Engineer: A lone tyrosine sits among the largely hydrophobic strands of this site on holo-[acyl-carrier-protein] synthase, from candidate division Zixibacteria. The target sequence is: MNLGLGVDIVSVPRIRKALKNNKFKNKIFTPREISYCQKRKNPEIYFAARFAAKEAVKKALAGKLKKIDWKEVEVAHNRDSSPKINLDSKVKKKLKNPKILITLSHTHEFAVAVAYLIKT

The starting 82-residue minibinder is: EEVVKLDLLAYIEDGRLVRAPRDEIPDDGDPVEIEAILRKYTDKDGNPMVRLDARVRHGGVVEEESADVPADDSDLDFSDDQ

Co-folded model of the target and the binder:
């Protein structure tokens, strides 16, 4: 297990099925993430990418914090539309303002994420 | 067997990843290179799998991680998230 690097791959069809349950959707994704994804032509791909991103970030931080709730990791965007990670303020305080880089991609069947904790 | 690559070249400015081609990275930039490869393989029990192998190069250090998921004979095409 490498500290600071996390990766994940998620089945888009499995996310599509899970999204039929609103309790799942609201447990995993923030209101901002839901709003963003639902405006897309194929929302399930964007939801799957966020799910993968949250898992990748949690893996990247696993050596520093055992438990991170799903909504304490939020996928957002920079001004140039590239993805960024917002961490809940409690998590940021515990980890002393960590800097996390994220990249996302997908196929029709899978969403992938790579998260990197910048060493300072 | 099947290989799909994801590459990202960037540098770090004020703790942010700034995507840039190599010729736009400052001379004293702190470049970060992420490579990821999606492959199909068969596990020891004969189950078809898809694996993502990722590598980060930063500051002369290389870190590697992987993840996998059961395969359903899907095509391995990547698109950037927009």

Analyst: Every structure and binding effect here is computed, not measured. Substitutions are always in the binder, and the residues they touch are the target's.

Engineer: Binder A54 rests on target V114, E65 on L5 and V7, and A67 on V7 and D8. Is the A54R, E65R, A67T variant a weaker or stronger partner?

Analyst: Far weaker, the prediction says, with no reliable pose. Long, charged arginines probably suit this hydrophobic surface poorly, though any of the three could be responsible.

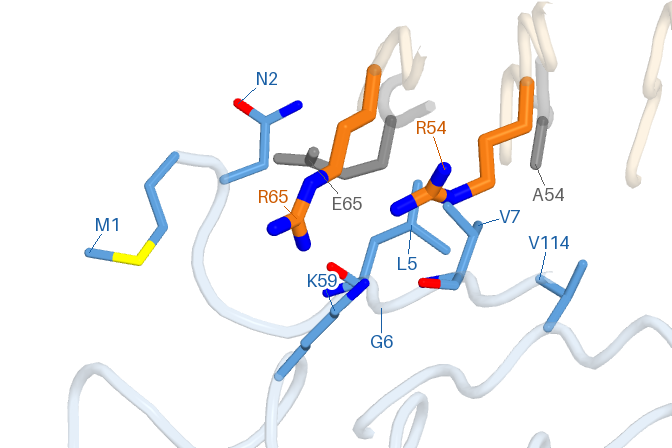
A54R and E65R laid onto the earlier pose near target L5, V7 and V114, with old side chains gray, new ones orange and target residues blue. Dashes in these pictures mark polar contacts in a single prediction; the description keeps to bonds found in a majority of the models.

Engineer: Binder G15 grazes K99, V56 lies against L5 and Y116, and D68 brushes I9. Do G15E, V56Y and D68V weaken or strengthen the grip?

Analyst: They are predicted to weaken it. E15 gains a backbone hydrogen bond to K99, Y56 keeps the same partners, and V68 makes no lasting contact. Binder A54 leaves V114 and binder D72 nears target E109, so lost packing and charge repulsion may outweigh the gains.

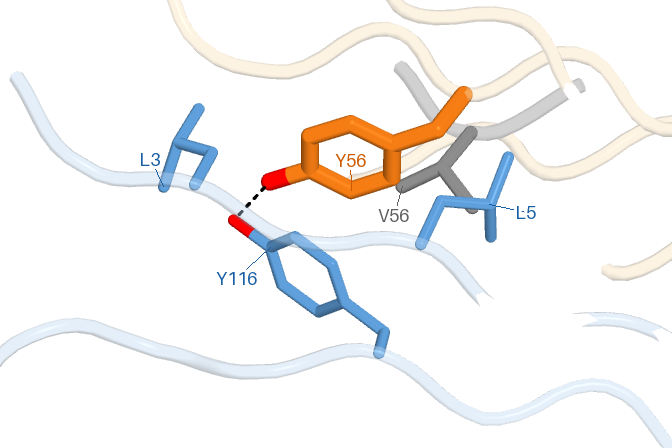
V56Y beside target L3, L5 and Y116.

Engineer: Binder L38 skims I9, A54 meets V114, and E65 covers L5 and V7. Do L38K, A54V and E65T weaken the interaction?

Analyst: Yes, severely in the model, which finds no dependable pose. Burying lysine's charge near I9 could be costly, but that is a guess.

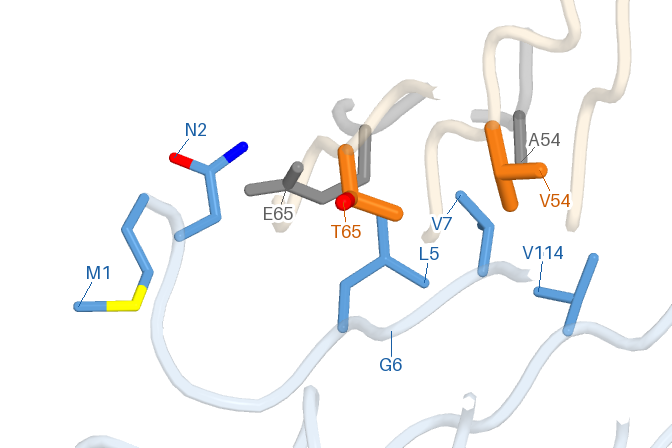
A54V and E65T laid onto the earlier pose near target L5, V7 and V114.

Engineer: Binder L52 contacts V112, E64 hydrogen-bonds to N2 through backbone, and E65 lies on L5 and V7. Is the L52A, E64R, E65F variant weaker or stronger?

Analyst: Much weaker, by prediction, and its placement is uncertain. Alanine may leave a hollow over V112, or phenylalanine may crowd the neighboring strand.

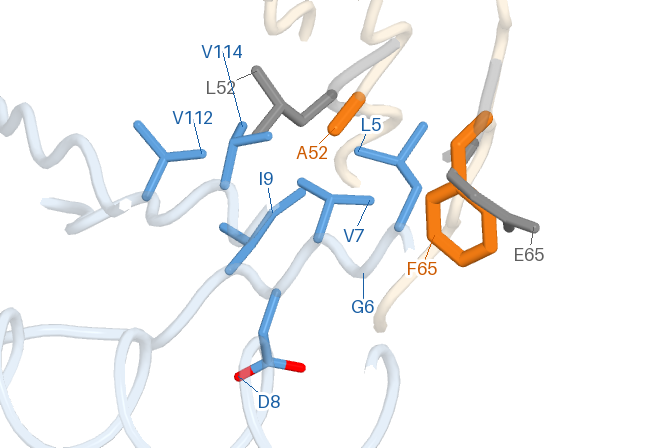
L52A and E65F near target L5, V7 and V112.

Engineer: Binder L8 touches T103, R19 just reaches P83, I102 and T103, and E65 meets L5 and V7. What do L8I, R19E and E65A do to the grip?

Analyst: They loosen the modelled grip. I8 and A65 keep their partners, while E19 has no stable contact and binder I34 leaves V114. Those losses may matter, but they don't identify the responsible substitution.

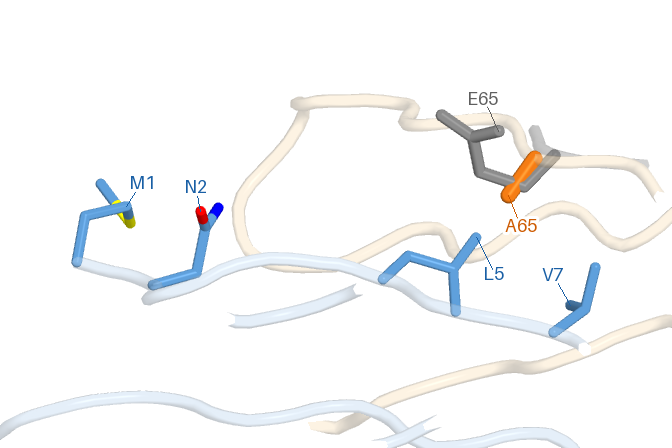
E65A beside target L5 and V7.

Engineer: Binder V4 has no steady partner, E63 grazes N2, L3, L5, Y116 and K119, and E65 covers L5 and V7. Do V4I, E63M and E65A weaken the interaction?

Analyst: No, the predicted interaction tightens, and this becomes the best design so far. M63 settles on L3, G4 and L5, A65 keeps L5 and V7, and I4 brushes T107. Binder H58 also reaches I118. Replacing two carboxylates with nonpolar groups plausibly suits this greasy strand, although E65A also appeared in the previous, weaker variant.

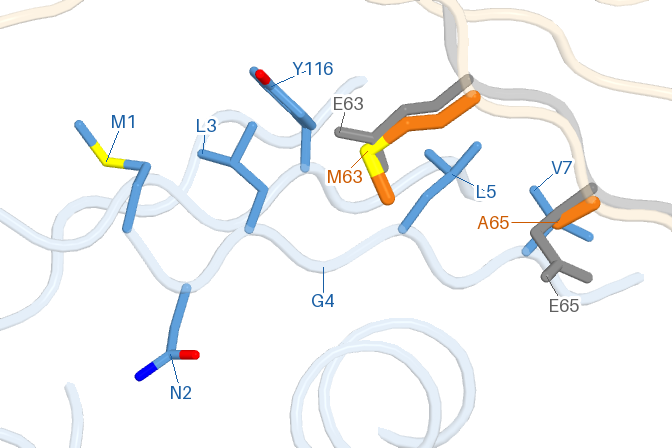
E63M and E65A along target L3, G4, L5 and V7.

Engineer: In that design, M63 covers L3 through L5, S66 skims V7, and L76 has no regular contact. Is the M63D, S66D, L76W variant a weaker or stronger partner?

Analyst: Weaker, it appears from the model, and the pose shifts. D63 meets N2 and forms a salt bridge with K119, D66 still skims V7, and W76 reaches S11 and R14. These gains apparently cannot replace methionine's packing and the lost contacts of binder H58 with I118 and binder V69 with F110.

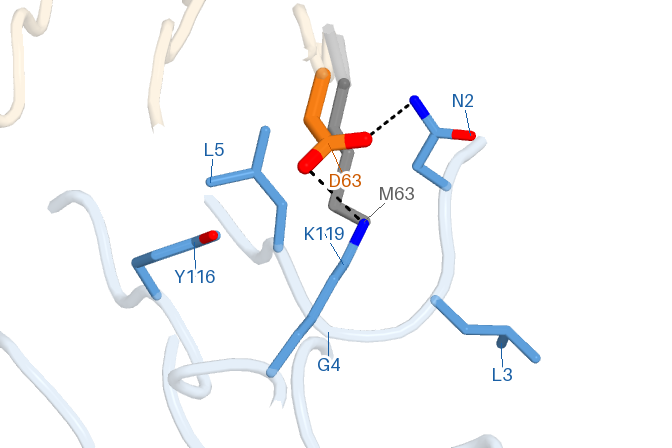
M63D near target N2, L3, L5 and K119.

Engineer: Binder V50 sits against I9 and F110, E64 brushes L5, and S74 has no steady partner. Do V50T, E64N and S74T weaken or strengthen the grip?

Analyst: They weaken it in the prediction, and the binder moves. T50 keeps I9 but loses F110, while N64 only grazes L5 and T74 only grazes R14. Threonine has valine's shape, but its hydroxyl probably suits this hydrophobic spot less well.

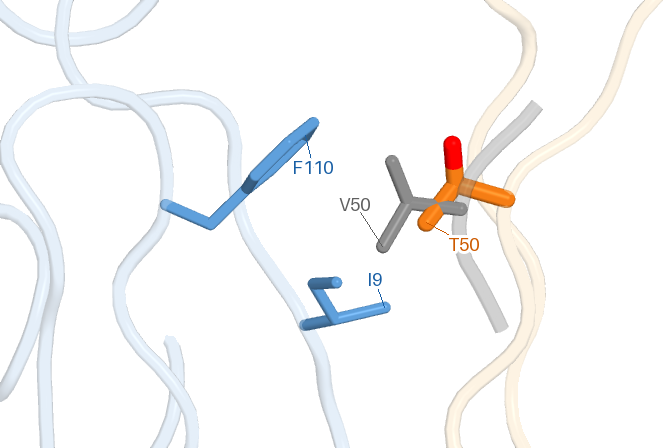
V50T beside target I9 and F110.

Engineer: Binder L17 rests on L101, E64 skims L5, and A71 skims F110. Do L17T, E64D and A71R weaken the interaction?

Analyst: No, the computed interaction is essentially unaffected, so they are not kept. T17 and D64 retain their partners. R71 leans on F110, perhaps offsetting the loss of binder H58's contact with I118 and binder M63's with G4.

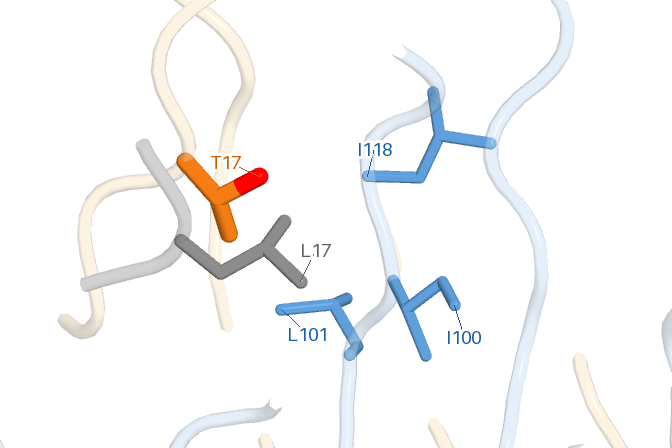
L17T near target L101 and I118.

Engineer: Binder H58 hydrogen-bonds to Y116 and lies against it and I118. A67 touches V7, and F78 now lacks a steady contact. Is the H58W, A67L, F78Q variant weaker or stronger?

Analyst: It is predicted to be far weaker, with no trustworthy pose. Tryptophan may disrupt the hydrogen bond, and leucine may not fit where alanine does.

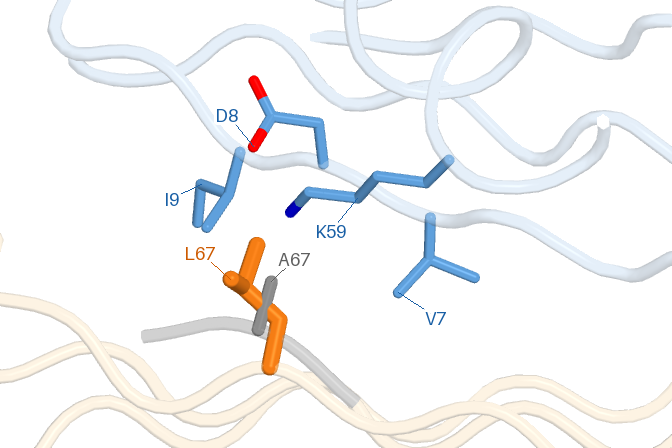
A67L laid onto the earlier pose near target V7 and D8.

Engineer: Binder L17 meets L101, A54 meets V114, and D68 brushes I9. Do L17E, A54V and D68E weaken or strengthen the grip?

Analyst: Neither, the modelled grip is essentially unchanged, and they are set aside. E17 still touches L101 and E68 still brushes I9. V54 adds V7, while binder H58 loses I118. Valine can evidently fit at 54, so it may not explain the earlier lost pose.

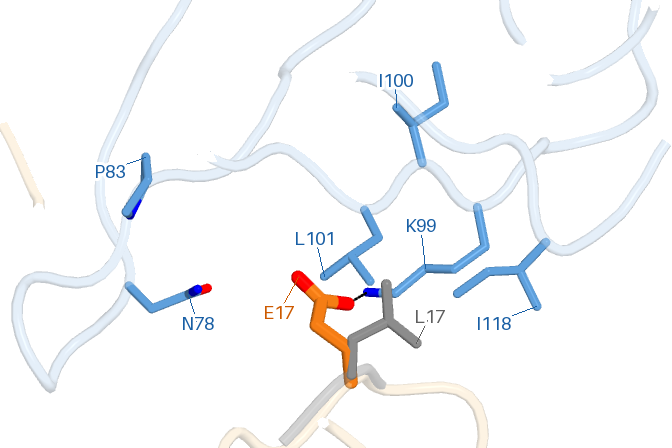
L17E near target K99, L101 and I118.

Engineer: Binder G15 grazes K99, A67 sits on V7, and F78 has no lasting partner. Do G15L, A67G and F78A weaken the interaction?

Analyst: Yes, greatly, and the prediction settles on no convincing pose. Glycine removes a packing methyl and tends to destabilize strands, while leucine at 15 could strain a loop. Either is plausible.

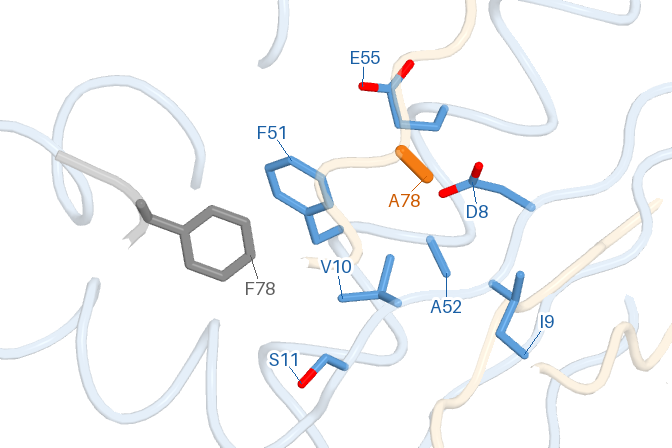
F78A laid onto the earlier pose near target I9, S11 and F51.

Engineer: Binder L38 and L52 both contact I9 and V112, and D68 skims I9. Is the L38A, L52F, D68E variant a weaker or stronger partner?

Analyst: Stronger, the model suggests, making it the best design so far. F52 spans V7, I9, V112 and V114, A38 and E68 only graze I9, and binder I4 gains V112. Shrinking residue 38 may make room for a ring that bridges two target strands, though neither substitution is tested alone.

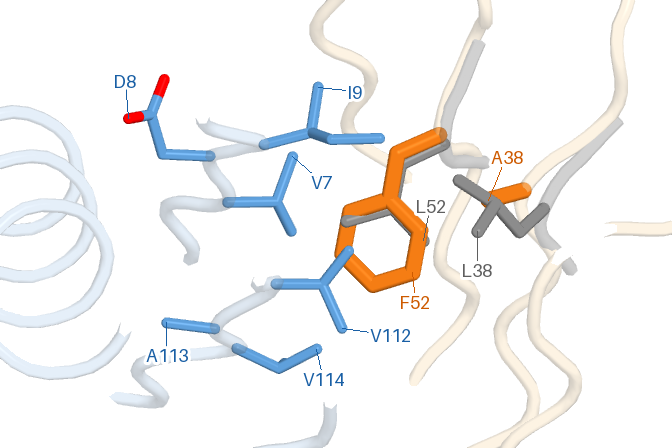
L52F and L38A over target V7, I9, V112 and V114.

Engineer: From there, M63 covers L3 through L5, E64 brushes L5, and D81 has no steady contact. What do M63H, E64L and D81Q do to the grip?

Analyst: They leave the predicted grip about the same and are not carried forward. H63 keeps L5 and trades L3 and G4 for Y116, L64 still brushes L5, and Q81 stays free. Binder L8 picks up T103. Histidine's ring may roughly replace methionine's packing.

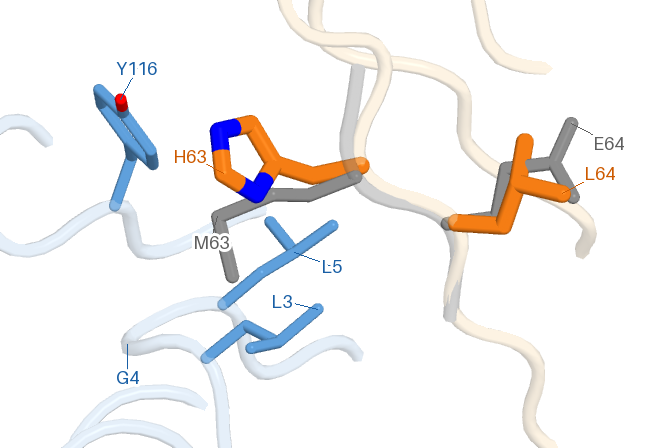
M63H and E64L near target L3, L5 and Y116.

Engineer: Binder R16 has no regular partner, S66 skims V7, and A67 touches V7 and D8. Do R16P, S66P and A67T weaken the interaction?

Analyst: Yes, sharply in the computation, leaving no credible pose. Both prolines fall in strands and lack the backbone NH that sheets use for hydrogen bonding, so the fold may suffer. Threonine could also crowd position 67.

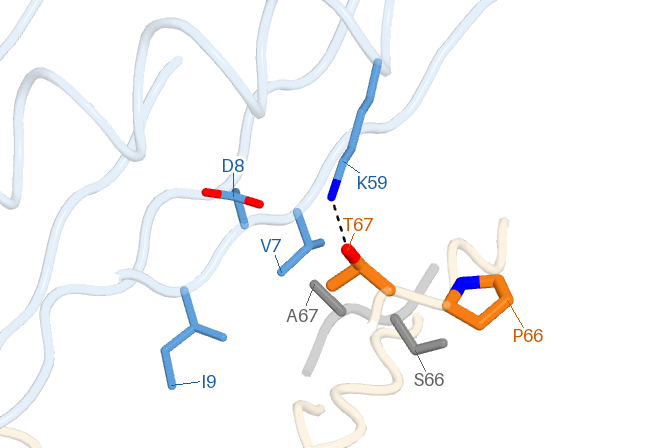
S66P and A67T near target V7 and D8.

Engineer: Binder L6 touches S105, M63 covers L3 through L5, and A65 meets L5 and V7. Is the L6R, M63F, A65D variant weaker or stronger?

Analyst: Weaker, by prediction. R6 keeps S105, and F63 contacts L3, L5 and Y116. D65 keeps its partners, hydrogen-bonds to the V7 backbone and forms a salt bridge with K59. Stripping water from a carboxylate beside hydrophobic residues may cost more than those bonds return.

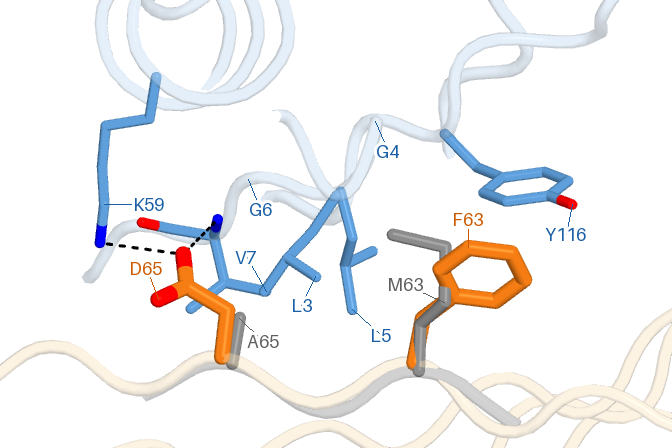
M63F and A65D near target L5, V7, K59 and Y116.

Engineer: Binder L17 rests on L101, A36 grazes V114, and F52 spans V7, I9, V112 and V114. Do L17Y, A36S and F52W weaken or strengthen the grip?

Analyst: They are expected to weaken it. Y17 spreads across K99, I100, L101 and I118, S36 still grazes V114, and W52 keeps phenylalanine's partners while hydrogen-bonding to the A113 backbone. Binder I12 loses I118. The contacts, mostly gains, don't readily explain the decline, though the larger rings may fit with strain.

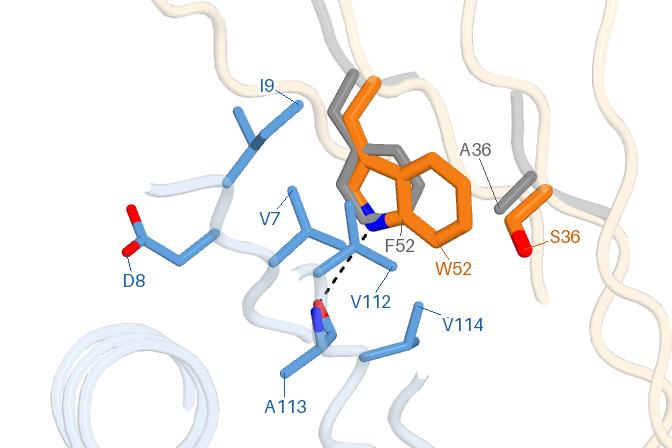
F52W and A36S near target V7, I9, A113 and V114.

Engineer: Which design is best overall?

Analyst: The one carrying V4I, E63M and E65A together with L38A, L52F and D68E. It is predicted to bind far better than the start, with a confidently modelled interface. Its sequence is: EEVIKLDLLAYIEDGRLVRAPRDEIPDDGDPVEIEAIARKYTDKDGNPMVRFDARVRHGGVVMEASAEVPADDSDLDFSDDQ

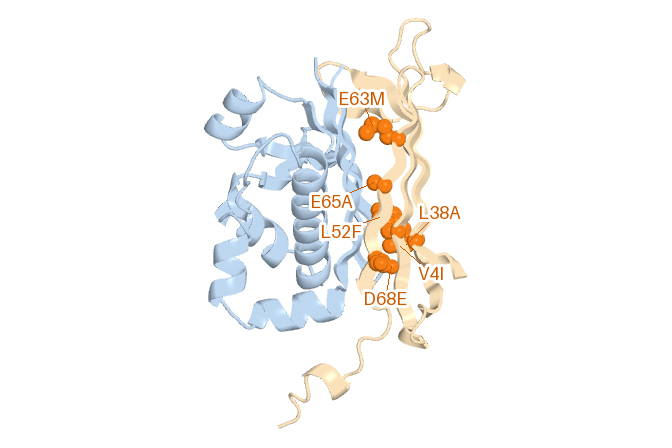
The final complex, with the target pale blue, the binder pale orange and the substituted side chains as orange spheres.

Engineer: What does this target want from a binder?

Analyst: The predictions favor a well-fitted nonpolar face across the target's strands. Centrally, that means binder F52, paired with a small A38, over target V7, I9, V112 and V114, with alanine or valine at binder position 54. Binder V50 and V69 cover target I9 and F110, and binder I4 reaches target S105 through T107, F110 and V112.

Along target L3 through V7, they favor methionine or histidine at binder position 63 and alanines at 65 and 67. Every variant altering 67 loses its pose, though always alongside other substitutions. Target Y116 takes packing from binder V56 and a hydrogen bond from binder H58, while binder position 17 tolerates some polar side chains.

They argue against strand prolines, a hydroxyl at binder position 50, and acidic residues at 63 or 65, even when those form salt bridges. Larger side chains and extra contacts do not by themselves improve predicted binding.